# Antibody Fv designs against an ArsC family protein

The target is an ArsC family protein from unclassified Bacteriovorax, possibly a single domain of it.

Target sequence: MEYIIWGVGNDDQIGKLIDILNEFEIEVEFRDFRDHPPEFEDLQKWGEFEGEEFPINLRSTFFKKNKKNYDKLNTAKKAEWLARNYHVISRPIIEDGNGEVLSIGGRPERLLKTVFNLNLRDLDF

Starting Fv, with heavy chain (HC) and light chain (LC) each numbered sequentially: VH: DVQLQQSGAELVRPGASVKLSCKASGYTFKFFIMHWVKQTPVHGLEWIGAIGILLGKAAYSQKFKGKATKTADKSSSTAYMELRSLTSEDSAVYYCTIKHWYYNSLAYWGQGTLVTVSS VL: DIVMTQSPKSMSMSVGERVTLSCKASENVKRRLSWYQQKPEQSPKLLIYGASIRLTGVPDRFTGSGSATDFTLTLSSVQAEDLADYYCGQSSNFTVTFGAGTKLELK

Predicted complex (target, then binder):
């Protein structure tokens, strides 16, 4: 099964996660928001996973500064805004090969344990 | 700033074995897969196999099963490849190389080790 | 086993000429194709990944294209420093497959 990980390609934490997964022979496709802006349907699916309209990192200072203007946009324009301002999207986003969302956000060690059932403490290395 | 340093040239007799080394620096060694590539003028670049440094798990091209054995030493950030039962067909330059996660391509290459098998 | 077929095997040309190298995969590899350059006495060097994306520092005269099974590398105007062997390569999780290479010579 090939997993999909969404994020931004200069993120060392995503690189660490992918390198470990590759050694476990877990096949991953990486999708960079900079090259593959998410579609409305992607954003909606991710938001629903979090119980939100769209998957926004609410701790982003950039989003906080723009929240009032963002909140005035209709749903379609919010999605367009997020595609242009992708750095406020919660990341990484992990999907299975069927497009089901498995996780949004988190650090590599937690994701290995919770999504992939891999505990680095149990590995002899 | 990843660098791969390979062991020096080998001149060996048919039937012998040789153990090549590749030391990685500037990379988190325990989280990457070392690939090995053979190069001859006739065949160009041929993938031999790979070893994951974290688990020590090895994969081999079908052509090189039984010819090559790969090991790794996490503490020295060094991967090894032993070639056994050498013949003139094993005379080649051997590279170690690491795939970059973002490019999904062999981005880091050692300088190559020349192995010459002569009677 | 995936087989990568490169053509031509070699070619000679003058500075400034346009060059097209071919790489064909025996099965669909999507856009998971890379191009490598190897100059005399040097290690291979990654030029293009994802079929068409140049690494930083690679001149824009190098253009990769194609998907699925048919891929090309085009040099819009060959320079003297482009004398090298060129390999395409397909990689999956743990495996890599190369084409036999194309030797580019200048006359």
């Amino acid at each position: 099964m090939e997993y999909i990980i969404w994020g931004v390609g200069n993120d060392d934490q995503i690189g660490k996660l992918i390198d470990i997964l590759n050694e476990f022979e877990i096949e991953v496709e990486f999708r960079d928001f900079r090259d593959h802006p998410p579609e409305f349907e992607d954003l909606q699916k991710w938001g629903e996973f979090e119980g939100e309209e769209f998957p926004i990192n609410l701790r982003s200072t950039f989003f906080k500064k723009n929240k009032k203007n963002y909140d005035k946009l209709n749903t379609a324009k919010k999605a367009e805004w997020l595609a242009r301002n992708y750095h406020v999207i919660s990341r990484p986003i992990i999907e299975d090969g069927n497009g089901e969302v498995l996780s949004i956000g988190g650090r590599p060690e937690r994701l290995l344990k919770t999504v992939f059932n891999l505990n680095l403490r149990d590995l002899d290395f | 700033d990843v660098q791969l340093q390979q062991s020096g040239a080998e001149l060996v007799r048919p039937g012998a074995s040789v153990k090549l080394s590749c030391k990685a620096s500037g990379y988190t060694f325990k989280f990457f897969i070392m690939h090995w590539v053979k190069q001859t003028p006739v065949h160009g670049l041929e993938w031999i196999g790979a070893i994951g440094i974290l688990l020590g798990k090895a994969a081999y091209s079908q052509k090189f099963k039984g010819k090559a054995t790969k090991t790794a030493d996490k503490s020295s950030s060094t991967a090894y490849m032993e070639l056994r039962s050498l013949t003139s067909e094993d005379s080649a330059v051997y590279y170690c190389t690491i795939k970059h996660w973002y490019y999904n391509s062999l981005a880091y290459w050692g300088q190559g080790t020349l192995v010459t098998v002569s009677s | 086993d995936i087989v990568m077929t490169q053509s031509p095997k070699s070619m000679s040309m003058s500075v400034g000429e346009r060059v097209t190298l071919s790489c064909k995969a025996s099965e669909n590899v999507k856009r998971r194709l890379s191009w490598y350059q190897q100059k005399p006495e040097q290690s291979p060097k990654l030029l293009i990944y994802g079929a068409s994306i140049r690494l930083t520092g690679v001149p824009d005269r190098f253009t990769g294209s194609g998907s699925a099974t048919d891929f090309t590398l085009t040099l819009s105007s060959v320079q003297a420093e482009d004398l090298a062997d060129y390999y395409c390569g397909q990689s999956s999780n743990f495996t890599v497959t190369f084409g036999a290479g194309t030797k580019l010579e200048l006359k």

All structures here are computed, and so is every verdict on whether a mutation helps, harms or preserves binding; nothing is measured.

## HC F to Y at position 31

HC F31, in CDR-H1, rests against target I20. With tyrosine there, predicted binding is unchanged. The ring keeps I20 and also reaches target K16 and F125, but to no evident benefit, so the starting design remains the current lead.

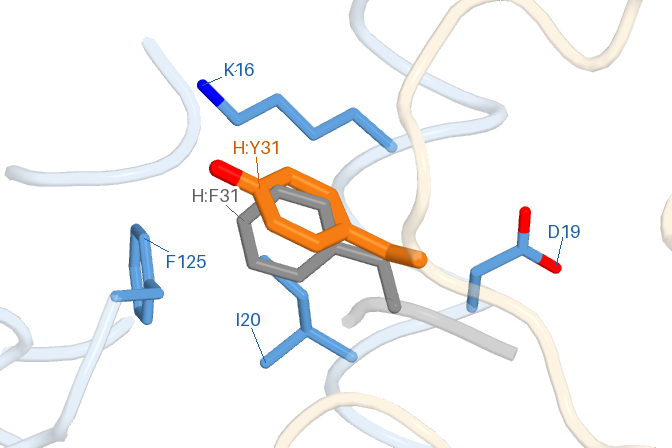
HC F to Y at position 31, with the old side chain gray, the new one orange and target K16, D19, I20 and F125 blue. Here and below, any dashes link polar atoms that lie close in one sampled model; the text counts only contacts that most of the models share.

## HC Y to F at position 27, F to W at 31, I to T at 53 and Y to G at 102

HC Y27 hydrogen-bonds to target D19, F31 touches I20, and the I53 backbone bonds to E23. HC Y102 lies against target G9, F30 and D32 and bonds to D32 and D35.

Predicted binding is reduced. HC W31 gains target K16 and F125, but the other three positions lose most or all of their contacts. Removing the well-connected Y102 ring is a plausible cause, though untested alone.

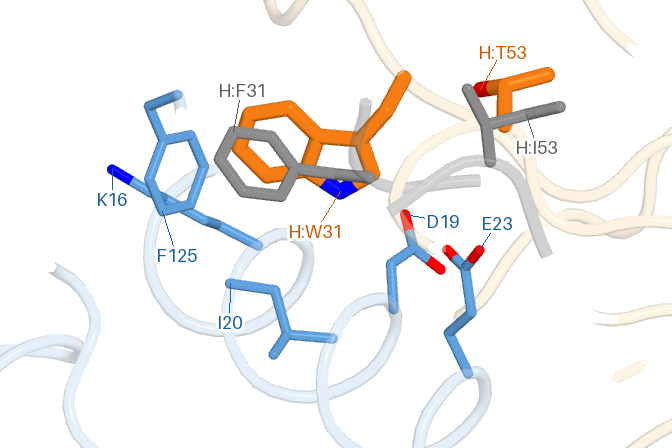
HC F to W at position 31 and I to T at 53, with target K16, I20, E23 and F125.

## HC Y to H at position 102

This mutation puts a smaller ring in the CDR-H3 position that bonds to target D32 and D35. Predicted binding is unchanged, and the current lead keeps tyrosine. Histidine still lies against target G9 and F30 and bonds to D32, suggesting that the D35 bond is dispensable.

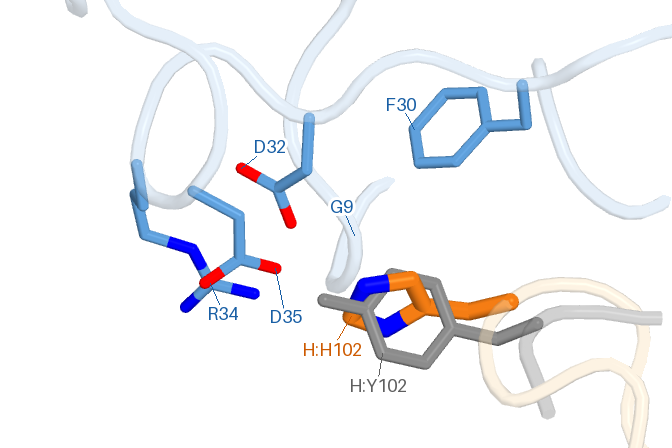
HC Y to H at position 102, with target G9, F30, D32 and D35.

## LC F to Y at position 94

LC F94, in CDR-L3, sits against target E23 and E25. The mutation improves predicted binding, and this design becomes the current lead. Tyrosine keeps both contacts and adds a hydrogen bond to the E23 backbone, probably through its hydroxyl.

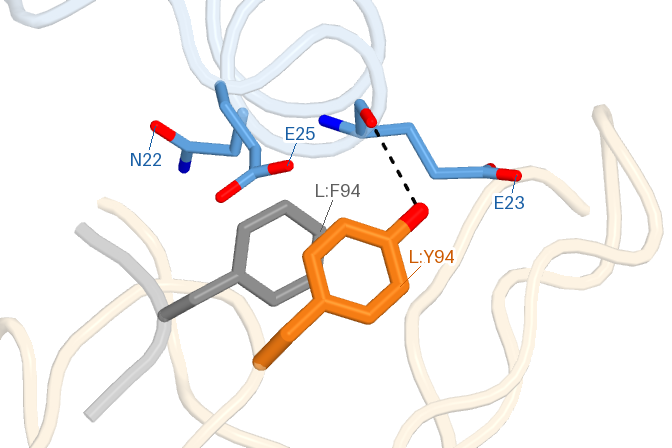
LC F to Y at position 94, with target N22, E23 and E25.

## HC I to A at position 33 and LC Y to F at 94

Both HC I33 and LC Y94 touch target E23, and Y94 also bonds to its backbone. Predicted binding is greatly reduced. The bond disappears and alanine makes no steady contact. The drop exceeds the earlier gain from Y94, so shortening I33 probably contributes.

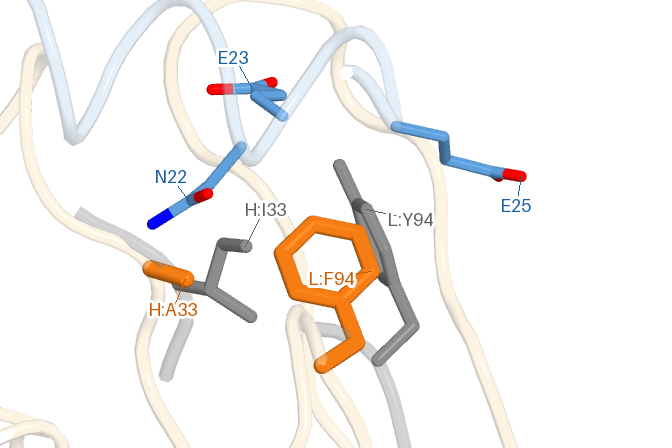
LC Y to F at position 94 and HC I to A at 33, with target N22, E23 and E25.

## HC F to Y at position 32 and I to V at 33

HC F32 only grazes target E23, while I33 sits against it. The pair reduces predicted binding. Y32 adds no contact, and V33 falls short of the target. This again hints that position 33 needs isoleucine's reach, although it never changes alone.

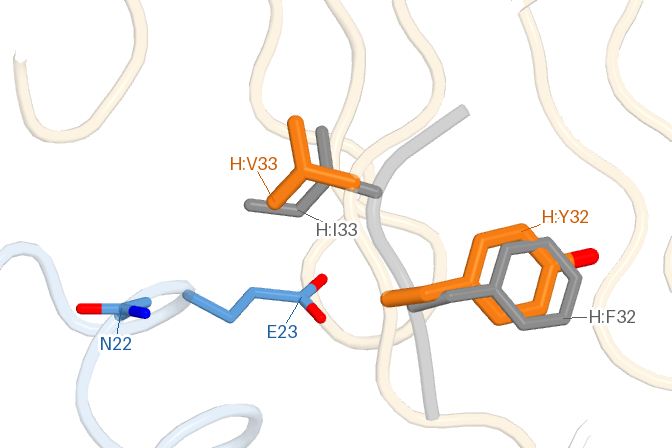
HC I to V at position 33 and F to Y at 32, with target N22 and E23.

## HC F to L at position 29, F to M at 32, G to E at 52 and L to A at 54

HC F29 covers target G15 and K16, and F32 and G52 skim E23. HC L54 touches target I20 and F125 and bonds to E23 through its backbone.

Predicted binding is sharply reduced, and the Fv cannot be placed reliably. A glutamate beside target E23 could crowd or repel it, but the mutations cannot be separated.

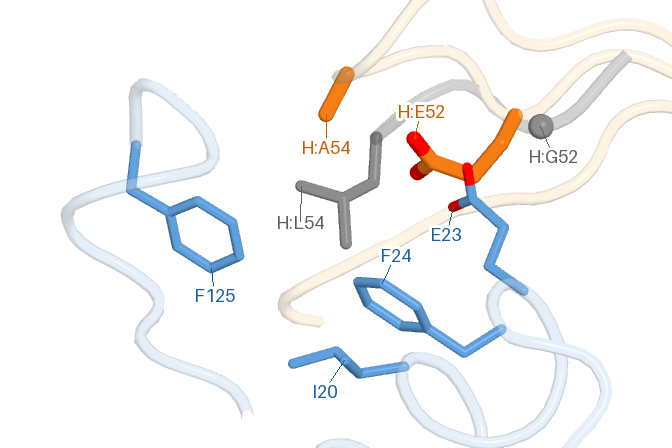
HC L to A at position 54 and G to E at 52, overlaid on the earlier design's pose, with target I20, E23, F24 and F125.

## HC Y to F at position 27

HC Y27 hydrogen-bonds to target D19. Removing its hydroxyl leaves predicted binding unchanged, so the current lead stands. F27 has no steady contact, which suggests that this bond adds little and does not explain the earlier loss in the design containing F27.

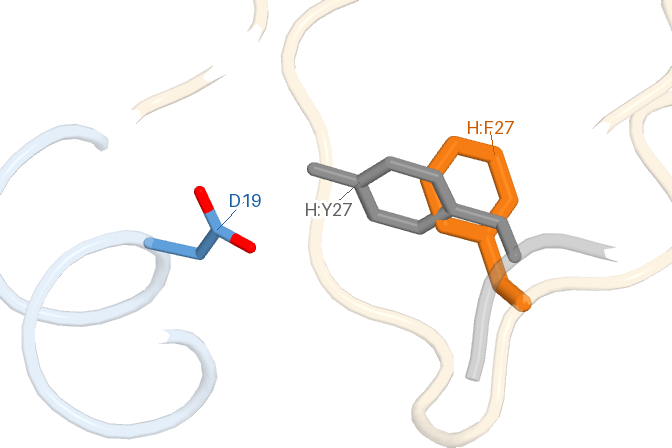
HC Y to F at position 27, with target D19.

## HC F to R at position 31 and L to F at 54

HC F31 and L54 share target I20 and F125, and the L54 backbone bonds to E23. Here predicted binding is reduced. R31 only brushes the target, while F54 keeps the backbone bond but shifts to target L123 and D124. LC Y94 also loses its hydrogen bond. Uncovering the hydrophobic I20 may be part of the cost.

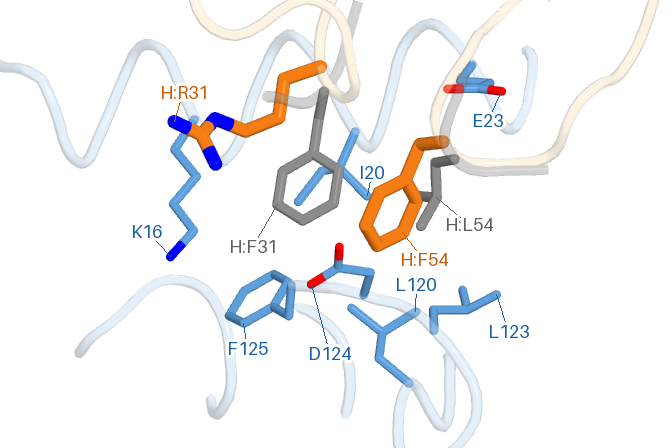
HC L to F at position 54 and F to R at 31, with target I20, E23, L123, D124 and F125.

## HC T to Y at position 28 and W to N at 101

HC T28 has no steady contact, whereas W101 in CDR-H3 spans target G9, I14, G15, I18 and F30.

The result is a large reduction in predicted binding. Y28 reaches target D12, G15 and K16, and N101 bonds to G15 and D19. However, N101 gives up G9, I14 and F30, and HC Y102 loses its bond to target D32. New polar contacts probably cannot replace tryptophan's broad nonpolar face.

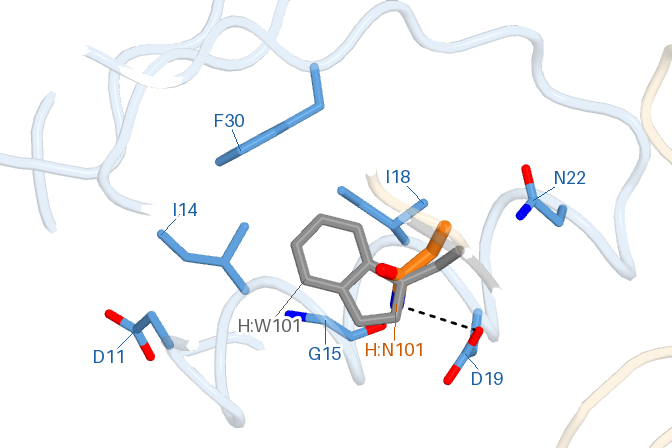
HC W to N at position 101, with target I14, G15, I18, D19 and F30.

## HC F to P at position 29, G to N at 52 and I to L at 53, and LC R to M at 32

HC F29 lies on target G15 and K16, G52 and I53 graze E23, and LC R32 forms a salt bridge with target E2.

Predicted binding is greatly reduced, with no dependable placement of the Fv. Proline could distort CDR-H1, asparagine could crowd CDR-H2 and methionine cannot form the salt bridge; any of these may matter.

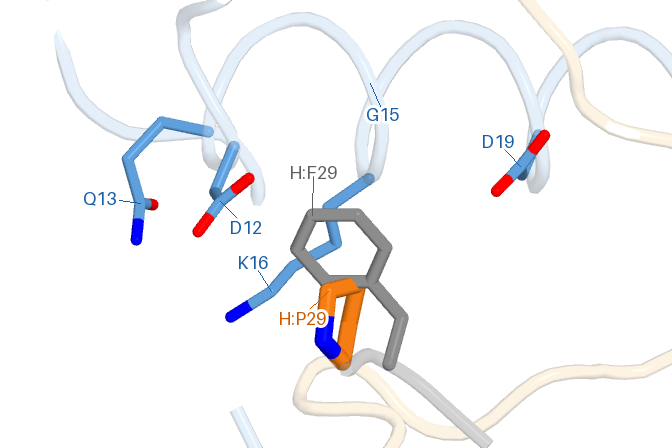
HC F to P at position 29, with target D12, G15, K16 and D19.

## LC N to E at position 93

LC N93 touches target N22 and bonds to its backbone. Glutamate reduces predicted binding. It keeps the contact but loses the bond, and its charge is probably unwelcome near target E23 and E25.

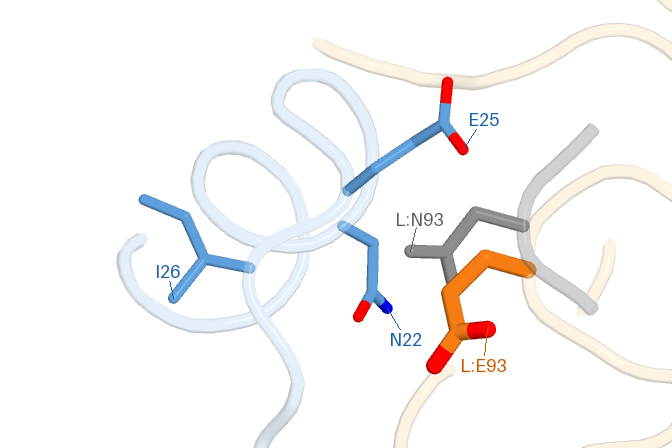
LC N to E at position 93, with target N22, E25 and I26.

## HC T to L at position 28 and F to H at 29

HC T28 makes no steady contact, and F29 rests on target G15 and K16. Predicted binding is improved, and both mutations enter the current lead. L28 reaches target D12, while H29 lies against K16 and D19 and hydrogen-bonds to D19. The pair seems to fit this helix better, though neither can be credited alone.

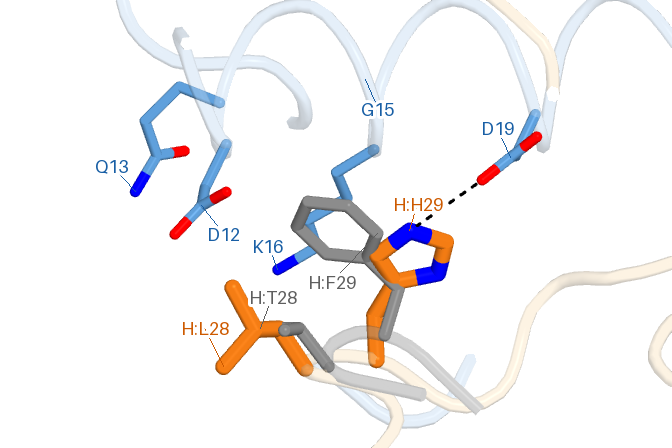
HC F to H at position 29 and T to L at 28, with target D12, G15, K16 and D19.

## LC N to R at position 93

In the current lead, LC N93 touches and bonds to target N22. With arginine, predicted binding is reduced. R93 reaches target E27 but loses the bond, and HC I33, HC I53 and LC Y94 each lose a contact with target E23. The long side chain may unsettle the fit there, despite its complementary charge.

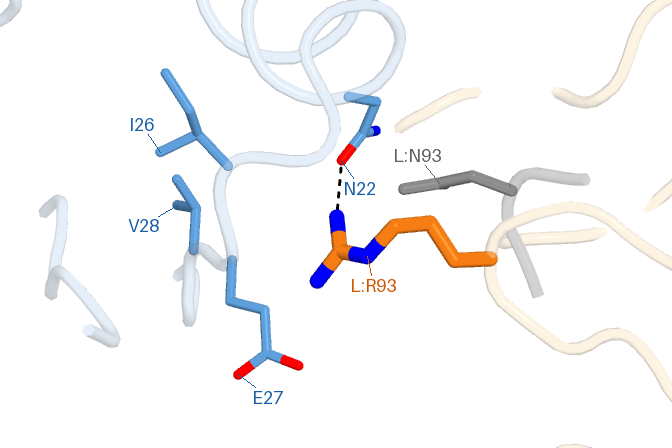
LC N to R at position 93, with target N22, I26, E27 and V28.

## HC F to Y at position 31, I to F at 53 and K to R at 99, and LC V to A at 96

HC F31 touches target K16, I20 and F125, the I53 backbone bonds to E23, and K99 grazes N22. LC V96 has no steady contact.

The combination improves predicted binding and becomes the current lead. Y31 lies against target I20, L123, D124 and F125 and bonds to the D124 backbone. F53 keeps the E23 bond, while R99 and A96 make no steady contact. Y31 shows the clearest new contacts, but it was neutral alone in the starting design, so any benefit may depend on other mutations.

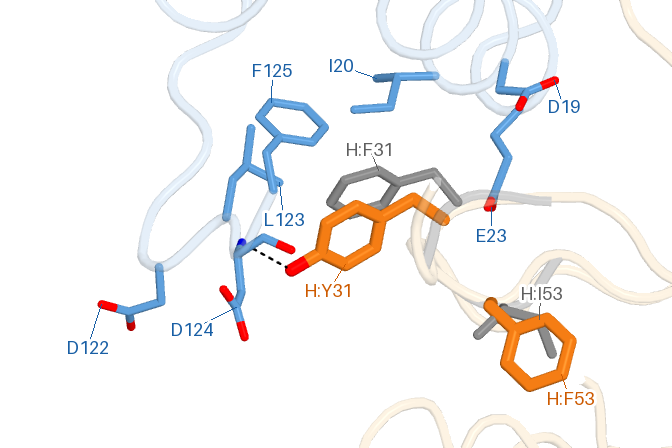
HC F to Y at position 31 and I to F at 53, with target I20, E23, L123, D124 and F125.

## HC Y to W at position 27, Y to W at 31, F to N at 32 and G to N at 52

HC Y27 bonds to target D19, and Y31 engages I20 and the C-terminal loop. F32 skims target D19 and E23, and G52 skims E23.

A large reduction in predicted binding follows, and the model finds no reliable arrangement. Every design replacing G52 ends this way, hinting at little room there, although each carries other mutations too.

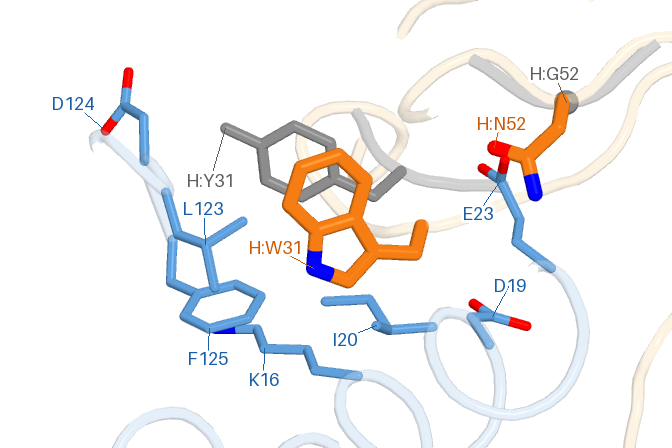
HC Y to W at position 31 and G to N at 52, overlaid on the earlier design's pose, with target I20, E23, D124 and F125.

## LC N to Y at position 93

LC N93 touches target N22 and bonds to its backbone. Predicted binding is unchanged with tyrosine, and the current lead keeps asparagine. Y93 lies against target N22 and E25 without the bond. Neither that bond nor small size seems essential, so charge may better explain the glutamate and arginine results.

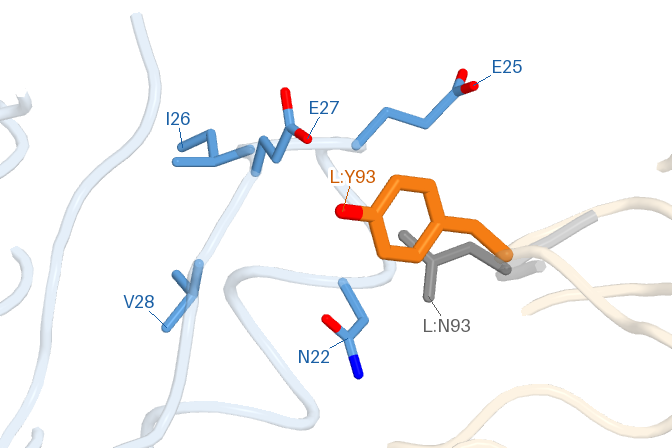
LC N to Y at position 93, with target N22, E25, I26 and E27.

## The final design and what the predictions favor

The best design carries HC L28, H29, Y31, F53 and R99 with LC Y94 and A96. Its predicted binding is greatly improved over the start, and its interface is modelled with confidence.

Final sequence: VH: DVQLQQSGAELVRPGASVKLSCKASGYLHKYFIMHWVKQTPVHGLEWIGAIGFLLGKAAYSQKFKGKATKTADKSSSTAYMELRSLTSEDSAVYYCTIRHWYYNSLAYWGQGTLVTVSS VL: DIVMTQSPKSMSMSVGERVTLSCKASENVKRRLSWYQQKPEQSPKLLIYGASIRLTGVPDRFTGSGSATDFTLTLSSVQAEDLADYYCGQSSNYTATFGAGTKLELK

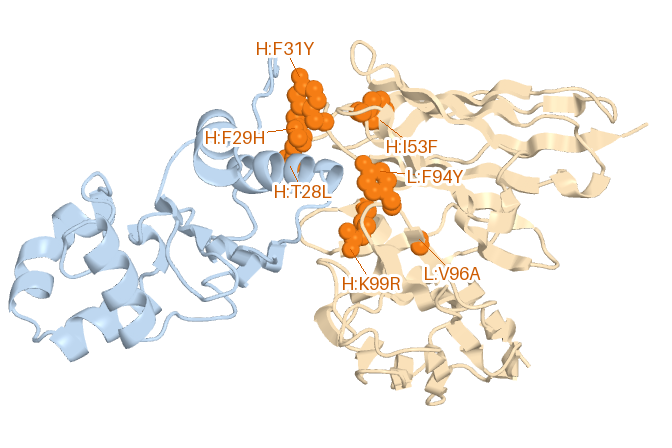
The whole final complex, with the target pale blue, the Fv pale orange and side chains that differ from the start as orange spheres.

The predictions favor a large aromatic at HC 101 over target I14, I18 and F30, and a hydrogen-bonding ring, Y or H, at HC 102 beside target D32. Along the target helix, they favor HC L28 with H29, which bonds to target D19. An aromatic at HC 31 and leucine at 54 cover target I20.

Target E23 is a hub, held by the backbone of HC 53 to 55, by HC I33 and by LC Y94, whose hydroxyl is the only gain shown in isolation. HC K30 and K57 form salt bridges with target D124 and E25, though neither is varied.

The predictions argue against a charged residue at LC 93. Less certainly, since these mutations only come in combination, they also disfavor shortening HC I33, replacing HC G52, and stripping the rings from HC 31, 101 or 102.